# Shaping a minibinder against a Dyadobacter response regulator

The starting design is a 94-residue minibinder that lays its first helix across a response regulator from Dyadobacter. The target sequence may be just one domain of that protein.

Target: MINNPIVIADDDADDRAMMVAALNKVFSDDQRIIQFPGGSELLTLVLELITMPRIILLDMVMPRFSGIEILTKLRANKSLENVPIVLLSGDKYNLDLAIQARADGFYSKPTNIDGFMEVAADIKRLFLSTHQC

Starting design: SESVKEFRFGFLLMKSELRKLDRRARARGRPVSREDAEAFLRDMLEIMGKALPGNPEFERFARLIDENLDEFYSLDTPEQVALLERLAAEAIRQ

Co-folded model of the target and the binder:
Amino acid sequence: MINNPIVIADDDADDRAMMVAALNKVFSDDQRIIQFPGGSELLTLVLELITMPRIILLDMVMPRFSGIEILTKLRANKSLENVPIVLLSGDKYNLDLAIQARADGFYSKPTNIDGFMEVAADIKRLFLSTHQC
Amino acid sequence: SESVKEFRFGFLLMKSELRKLDRRARARGRPVSREDAEAFLRDMLEIMGKALPGNPEFERFARLIDENLDEFYSLDTPEQVALLERLAAEAIRQ
């Protein structure tokens, strides 16, 4: 559970770096974080992971496949049915699509490190309680 | 309940958008204007209404916001977030 990786897919290297920095500040030093520059890379490698992801964080807008398309493909994998999947979006108008695709969270994508810190803290509190289940 | 879970999901986005609006305003050296706060509420209530058709928690939440507009516009953003959280909790309690 704690040793399971946090997985992030975001094609924007600066946003991805800020999210990783925020996660490192909010979580312990031994929390594994696996990052992907896109949804195709995530799909390929998540299906080959020996250890299930603790949570998957998806950017909504990525080349080739949107975060909604990736989410739909991940939800089709029964092995991942209990893994939280959270979307970050610069486009708030896709709330209904995120609900229909069974995302577990939907955040407005931040533009600076302070915003990513808020998202990371929220994710830890809401989705990754050490005493849940 | 399922309706409560869907409302909470939409409310999470609403809070995230308000905090983002505040960060933009502070980067420009001033608080969120009344005009921007009005546009925020209009846009988010429309988005949530389309995503949550017939959701009783959202319908109550929207009425509570309408009843508290003067207070909302009088507050700085941290207090605005707290007010929205209070109104959302009330909407869930029925």

Binder helix 1 runs from the target's Leu95 and Ile99, along the strand from Gly105 to Ser108, to a salt bridge with Glu118. Helix 2 adds packing around Leu95. Below, residues numbered above 90 are the target's, and the rest are the binder's.

All structures and outcomes here are computed predictions, and none is a laboratory measurement.

## The middle of helix 1

Problem: Binder Leu13 packs against the target's Lys92, Leu95, Phe106 and Ser108. What does phenylalanine in place of Leu13 do?

Solution: Predicted affinity rises, and this design becomes the running best. The ring keeps the first three partners and trades Ser108 for Tyr107, while binder Ser16 loses its hold on Ser108. A flat ring may suit these largely nonpolar surroundings.

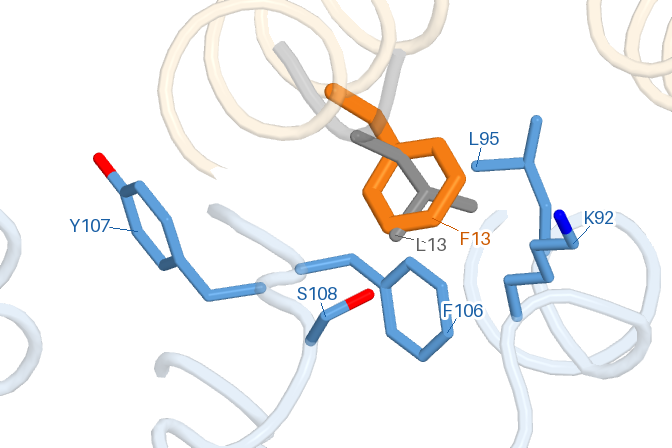
Phenylalanine (new, orange) in place of Leu13 (old, gray), with target Lys92, Leu95 and Phe106 to Ser108 in blue. These views use one predicted model apiece and draw its polar contacts as dashes; some don't hold up in repeat predictions, and the text doesn't count them.

Problem: Phe13 now touches Lys92, Leu95, Phe106 and Tyr107. How does isoleucine in place of Phe13 compare?

Solution: Predicted binding is far weaker, and Phe13 stays. No reliable bound arrangement emerges. Since leucine fits here, the trouble may be shape: isoleucine branches right beside the backbone.

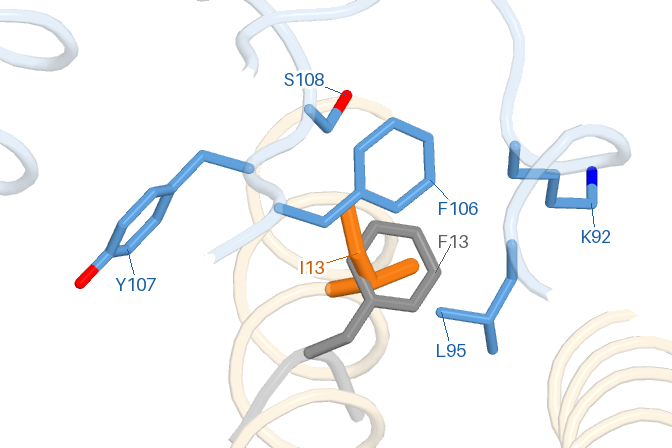
Isoleucine in place of Phe13, with target Lys92, Leu95 and Phe106 to Ser108.

## The surface around target Leu95 and Ile99

Problem: Phe13 and Ile47 both pack on Lys92 and Leu95, Ile47 also meets Tyr93, and Met48 only grazes Leu95. What follows from alanine in place of Phe13, glutamate in place of Ile47 and leucine in place of Met48?

Solution: The set is predicted to be harmful and is dropped. The binder shifts, Ala13 touches Leu95 and Phe106, Glu47 keeps only Leu95, and Leu48 remains marginal. Thinner packing and a charge against a leucine are plausible causes, but no single change can be blamed.

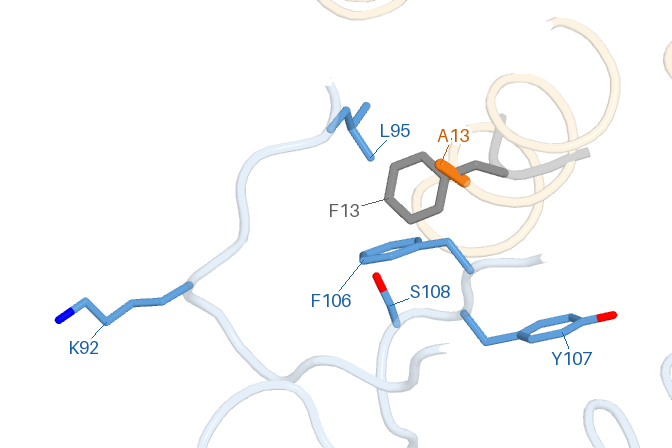
Alanine in place of Phe13, with target Lys92, Leu95 and Phe106 to Ser108.

Problem: Glu6 rests on the target's Ile99. What is the effect of asparagine in place of Glu6?

Solution: Predicted affinity falls, so Glu6 remains. Asparagine hardly reaches Ile99, which suggests that glutamate's longer carbon stem provides useful packing.

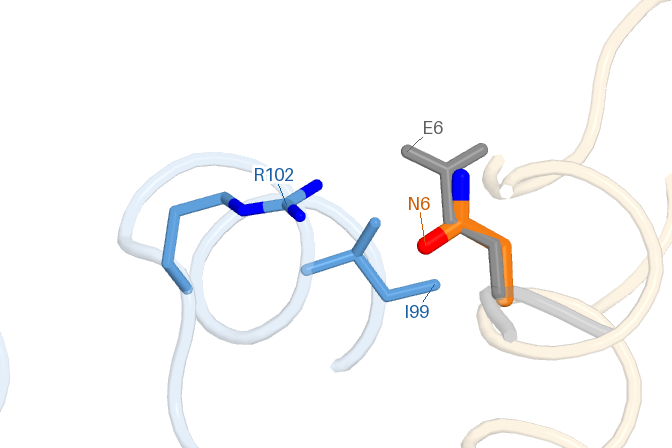
Asparagine in place of Glu6, with target Ile99 and Arg102.

Problem: Ala51, on helix 2, sits against Leu95 and Asp96. How does isoleucine in place of Ala51 fare?

Solution: It is expected to be a much weaker binder, and alanine stays. The complex cannot be modelled with confidence. A methyl group may already fill the gap, so a branched side chain could push the surfaces apart.

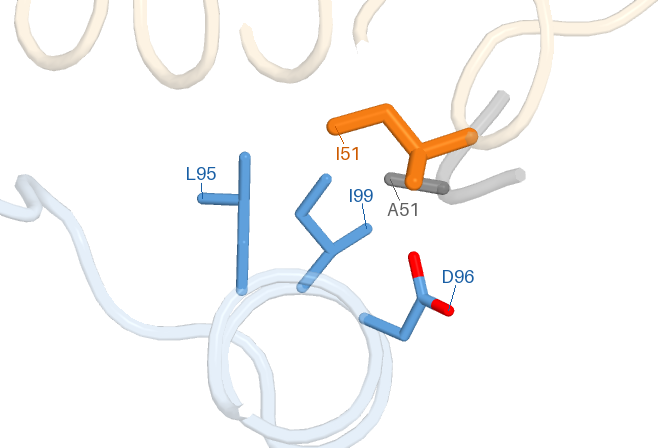
Isoleucine in place of Ala51, with target Leu95, Asp96 and Ile99.

Problem: Phe9 spreads over Leu95, Ala98, Ile99 and the stretch from Ala103 to Phe106. What happens with valine in place of Phe9?

Solution: Predicted affinity rises sharply, giving a new running best. Valine touches just Ile99, Asp104 and Gly105, and binder Leu12 now reaches Tyr107 and Phe127. The ring may have been propping the helix away from the target, so its broad contact need not mean a good fit.

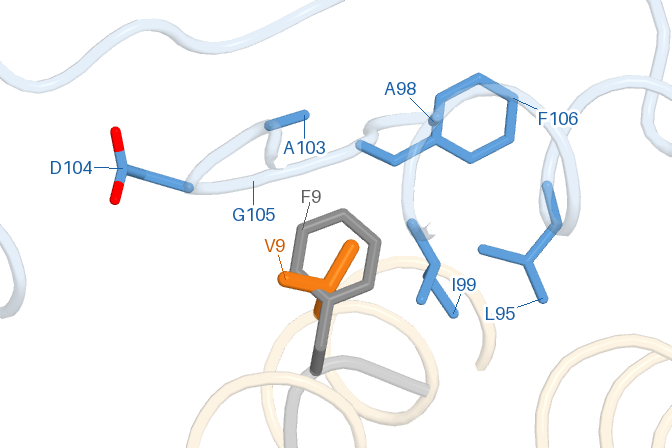
Valine in place of Phe9, with target Leu95, Ala98, Ile99 and Ala103 to Phe106.

## Helix 1 along the target strand

Problem: Leu12 lies against Tyr107, Leu126 and Phe127. What comes of tyrosine in place of Leu12?

Solution: The change is predicted to be beneficial and joins the running best. Tyrosine keeps Leu126 and Phe127 but leaves Tyr107. Its ring may cover that hydrophobic pair better, though the contacts alone do not explain the gain.

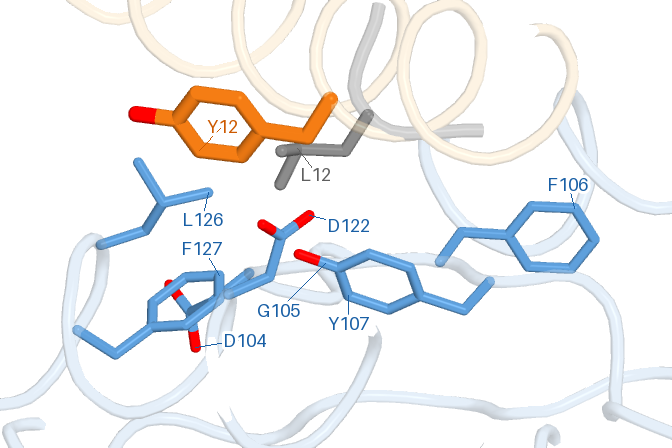
Tyrosine in place of Leu12, with target Asp104 to Tyr107, Asp122, Leu126 and Phe127.

Problem: Tyr12 packs on Leu126 and Phe127. What about threonine in place of Tyr12?

Solution: Predicted binding is weaker, and Tyr12 is retained. Threonine packs on Tyr107, and Thr12, Phe13 and Ser16 all gain hydrogen bonds to the strand's backbone. With Phe13 alongside, these apparently do not repay the losses, which include the hydrophobic pair and binder Arg19's salt bridge to Asp122.

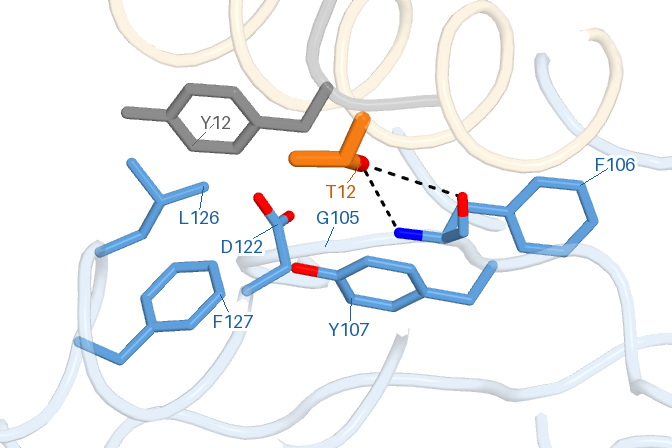
Threonine in place of Tyr12, with target Gly105 to Tyr107, Asp122, Leu126 and Phe127.

Problem: Gly10 makes only glancing contact with Leu95 and Ile99. How does the design respond to leucine in place of Gly10?

Solution: Predicted affinity falls steeply, so glycine stays. Leucine does pack on both residues, while binder Arg23 loses its packing on Glu118. The added bulk may disturb how the whole helix sits.

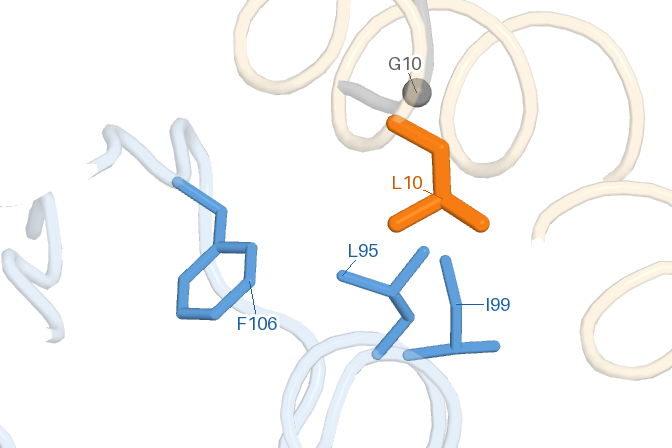
Leucine in place of Gly10, with target Leu95, Ile99 and Phe106.

Problem: Phe11 has no lasting target contact, Tyr12 meets Leu126 and Phe127, and Phe13 meets Lys92, Leu95, Phe106 and Tyr107. What results from leucine in place of Phe11, threonine in place of Tyr12 and alanine in place of Phe13?

Solution: This is expected to be a stronger binder, and all three changes enter the running best. Leu11 still has no regular partner. Thr12 packs on Gly105 and Tyr107, Ala13 packs on Leu95 and Phe106, and both hydrogen-bond to Phe106's backbone. Binder Ser16 bonds to Ser108's backbone, and Lys15 pairs with Asp122.

Threonine alone is predicted to be harmful, so context matters. Perhaps a small neighbor lets it settle against the strand, but the parts played by Ala13 and Leu11 cannot be separated.

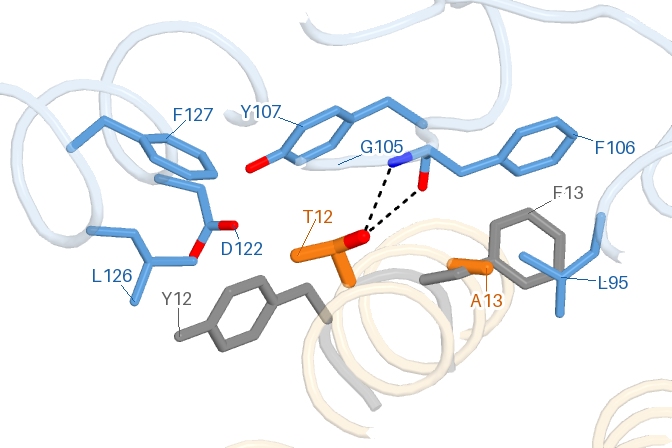
Alanine in place of Phe13 and threonine in place of Tyr12, with target Leu95, Gly105 to Tyr107, Asp122, Leu126 and Phe127.

## The polar stretch of helix 1

Problem: Glu17 packs on Lys92 and hydrogen-bonds to Ser108. What does arginine in place of Glu17 bring?

Solution: The change is predicted to be deleterious and is set aside. Arginine exchanges both contacts for packing on Tyr93, and binder Ile47 also loses Lys92. Although binder Lys20 gains a salt bridge to Asp91, a positive charge probably suits the area near Lys92 less well.

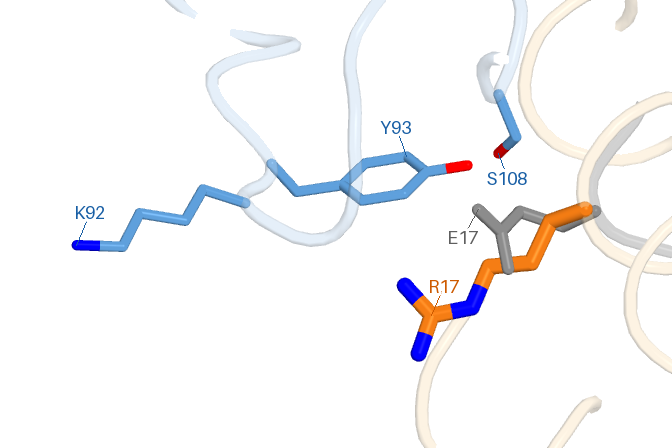
Arginine in place of Glu17, with target Lys92, Tyr93 and Ser108.

Problem: Thr12 and Ser16 bond to the strand's backbone, and Arg19 packs on Glu118 and pairs with Asp122. What is the outcome of leucine in place of Thr12, tyrosine in place of Ser16 and histidine in place of Arg19?

Solution: Predicted binding is weaker, and none is kept. Leu12 reaches Leu126 and Phe127, and Tyr16 reaches Val119, but the hydrogen bonds from positions 12, 13 and 16 to the strand's backbone vanish. So do the salt bridges from positions 15 and 19 to Asp122. Together, the changes seem to give up more in polar contacts than they gain in packing.

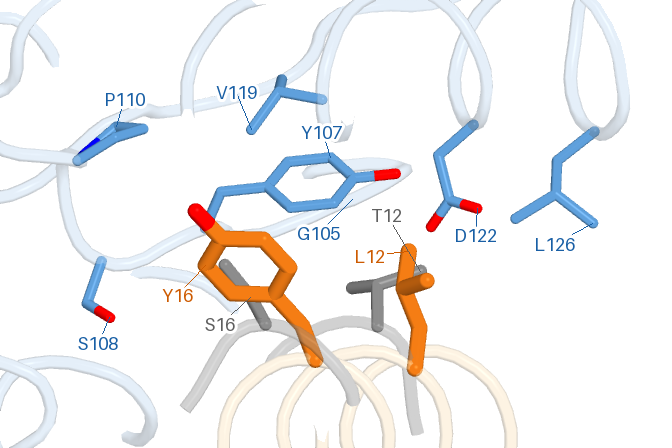
Leucine in place of Thr12 and tyrosine in place of Ser16, with target Gly105, Tyr107, Ser108, Pro110, Val119, Asp122 and Leu126.

## Along the length of the interface

Problem: Val9 touches Ile99, Asp104 and Gly105, while Leu11 and Ala25 have no consistent target partner. How do phenylalanine in place of Val9, phenylalanine in place of Leu11 and valine in place of Ala25 perform?

Solution: The trio is predicted to be very harmful and is discarded. No dependable placement on the target is found. Given the earlier trial at position 9, that ring is the likeliest cause, though it is not isolated here.

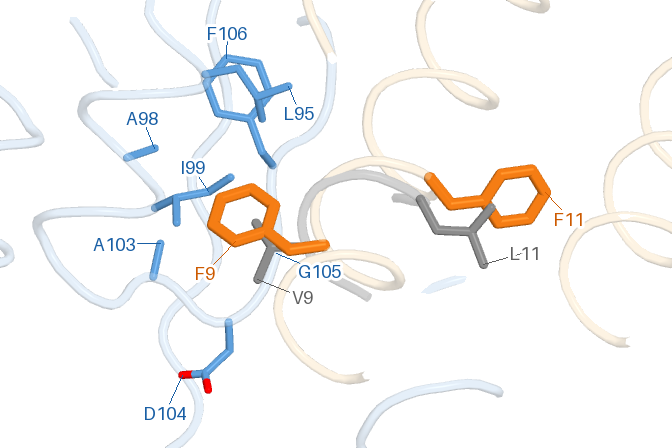
Phenylalanine in place of both Val9 and Leu11, with target Leu95, Ala98, Ile99 and Ala103 to Phe106.

Problem: Ala13 lies on Leu95 and Phe106, Arg23 packs on Gly115 and pairs with Glu118, and Ala51 meets Leu95 and Asp96. What happens with glutamate in place of Ala13, aspartate in place of Arg23 and valine in place of Ala51?

Solution: Predicted affinity falls a long way, and the running best stands. Glu13 adds hydrogen bonds to Ser108, Asp23 swaps the salt bridge for a hydrogen bond to Asn112, and Val51 adds Ile99 while binder Ile47 loses Leu95. A partly buried charge, an acid near Glu118 and crowding at position 51 could each contribute.

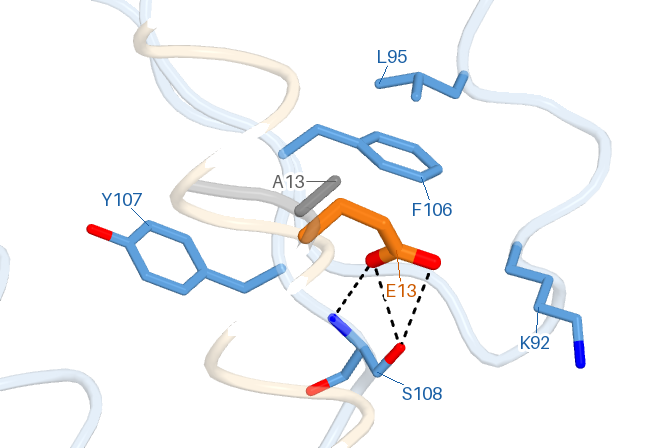
Glutamate in place of Ala13, with target Lys92, Leu95 and Phe106 to Ser108.

Problem: Lys15 forms a salt bridge with Asp122 but lies near the positive Arg125. What does methionine in place of Lys15 do?

Solution: The change is predicted to be neutral, and the running best keeps lysine. Methionine finds no stable target contact. Losing an attraction and a repulsion together may roughly cancel out.

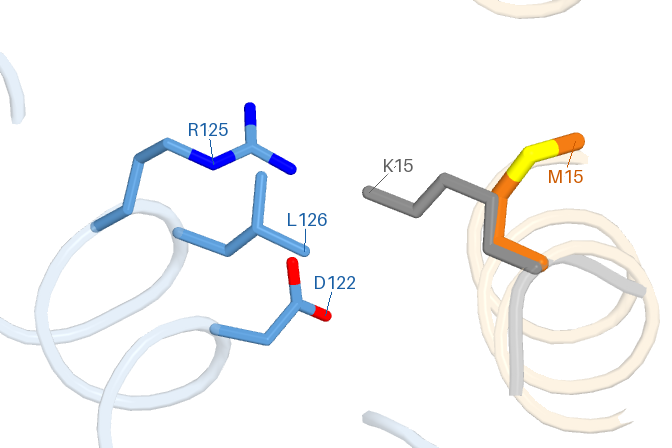
Methionine in place of Lys15, with target Asp122, Arg125 and Leu126.

Problem: Val9 sits against Ile99, Asp104 and Gly105. How does isoleucine in place of Val9 compare?

Solution: It is expected to be a weaker binder, so valine stays. Isoleucine keeps those partners and adds Ala103. As with phenylalanine, the extra bulk seems to exceed the available room.

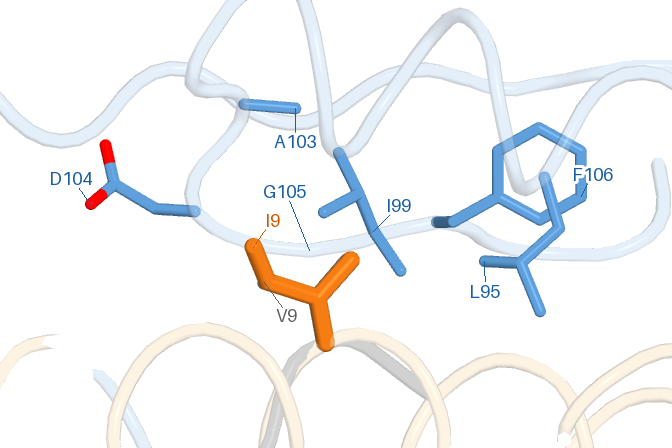
Isoleucine in place of Val9, with target Leu95, Ile99 and Ala103 to Phe106.

## The whole interface

The overall best design carries valine in place of Phe9, leucine in place of Phe11, threonine in place of Leu12 and alanine in place of Leu13. Its predicted binding is far stronger than the starting design's, and its interface is modelled with confidence.

Final design: SESVKEFRVGLTAMKSELRKLDRRARARGRPVSREDAEAFLRDMLEIMGKALPGNPEFERFARLIDENLDEFYSLDTPEQVALLERLAAEAIRQ

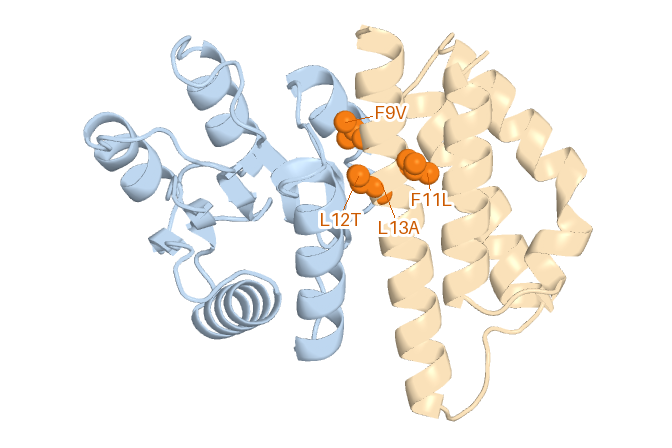
The final complex, with the target pale blue, the binder pale orange and side chains that differ from the start as orange spheres.

The predictions favor a binder helix lying close along the target's strand, with compact side chains facing it. Valine suits position 9 and glycine position 10. Thr12 and Ala13, taken together with Leu11, combine snug packing with hydrogen bonds to Phe106, and Ser16 adds one to Ser108. Around Leu95 and Ile99, the favored design keeps the long stem of Glu6, hydrophobic Ile47 and Leu52, and small Ala51.

At the polar end, it keeps an acid at position 17 near Lys92, and arginines at 19 and 23 facing Asp122 and Glu118, although those arginines are never tested singly. The charge on Lys15 appears dispensable. The predictions argue against extra bulk at positions 9, 10 and 51, isoleucine at 13, asparagine at 6 and arginine at 17, even where a larger side chain touches more of the target.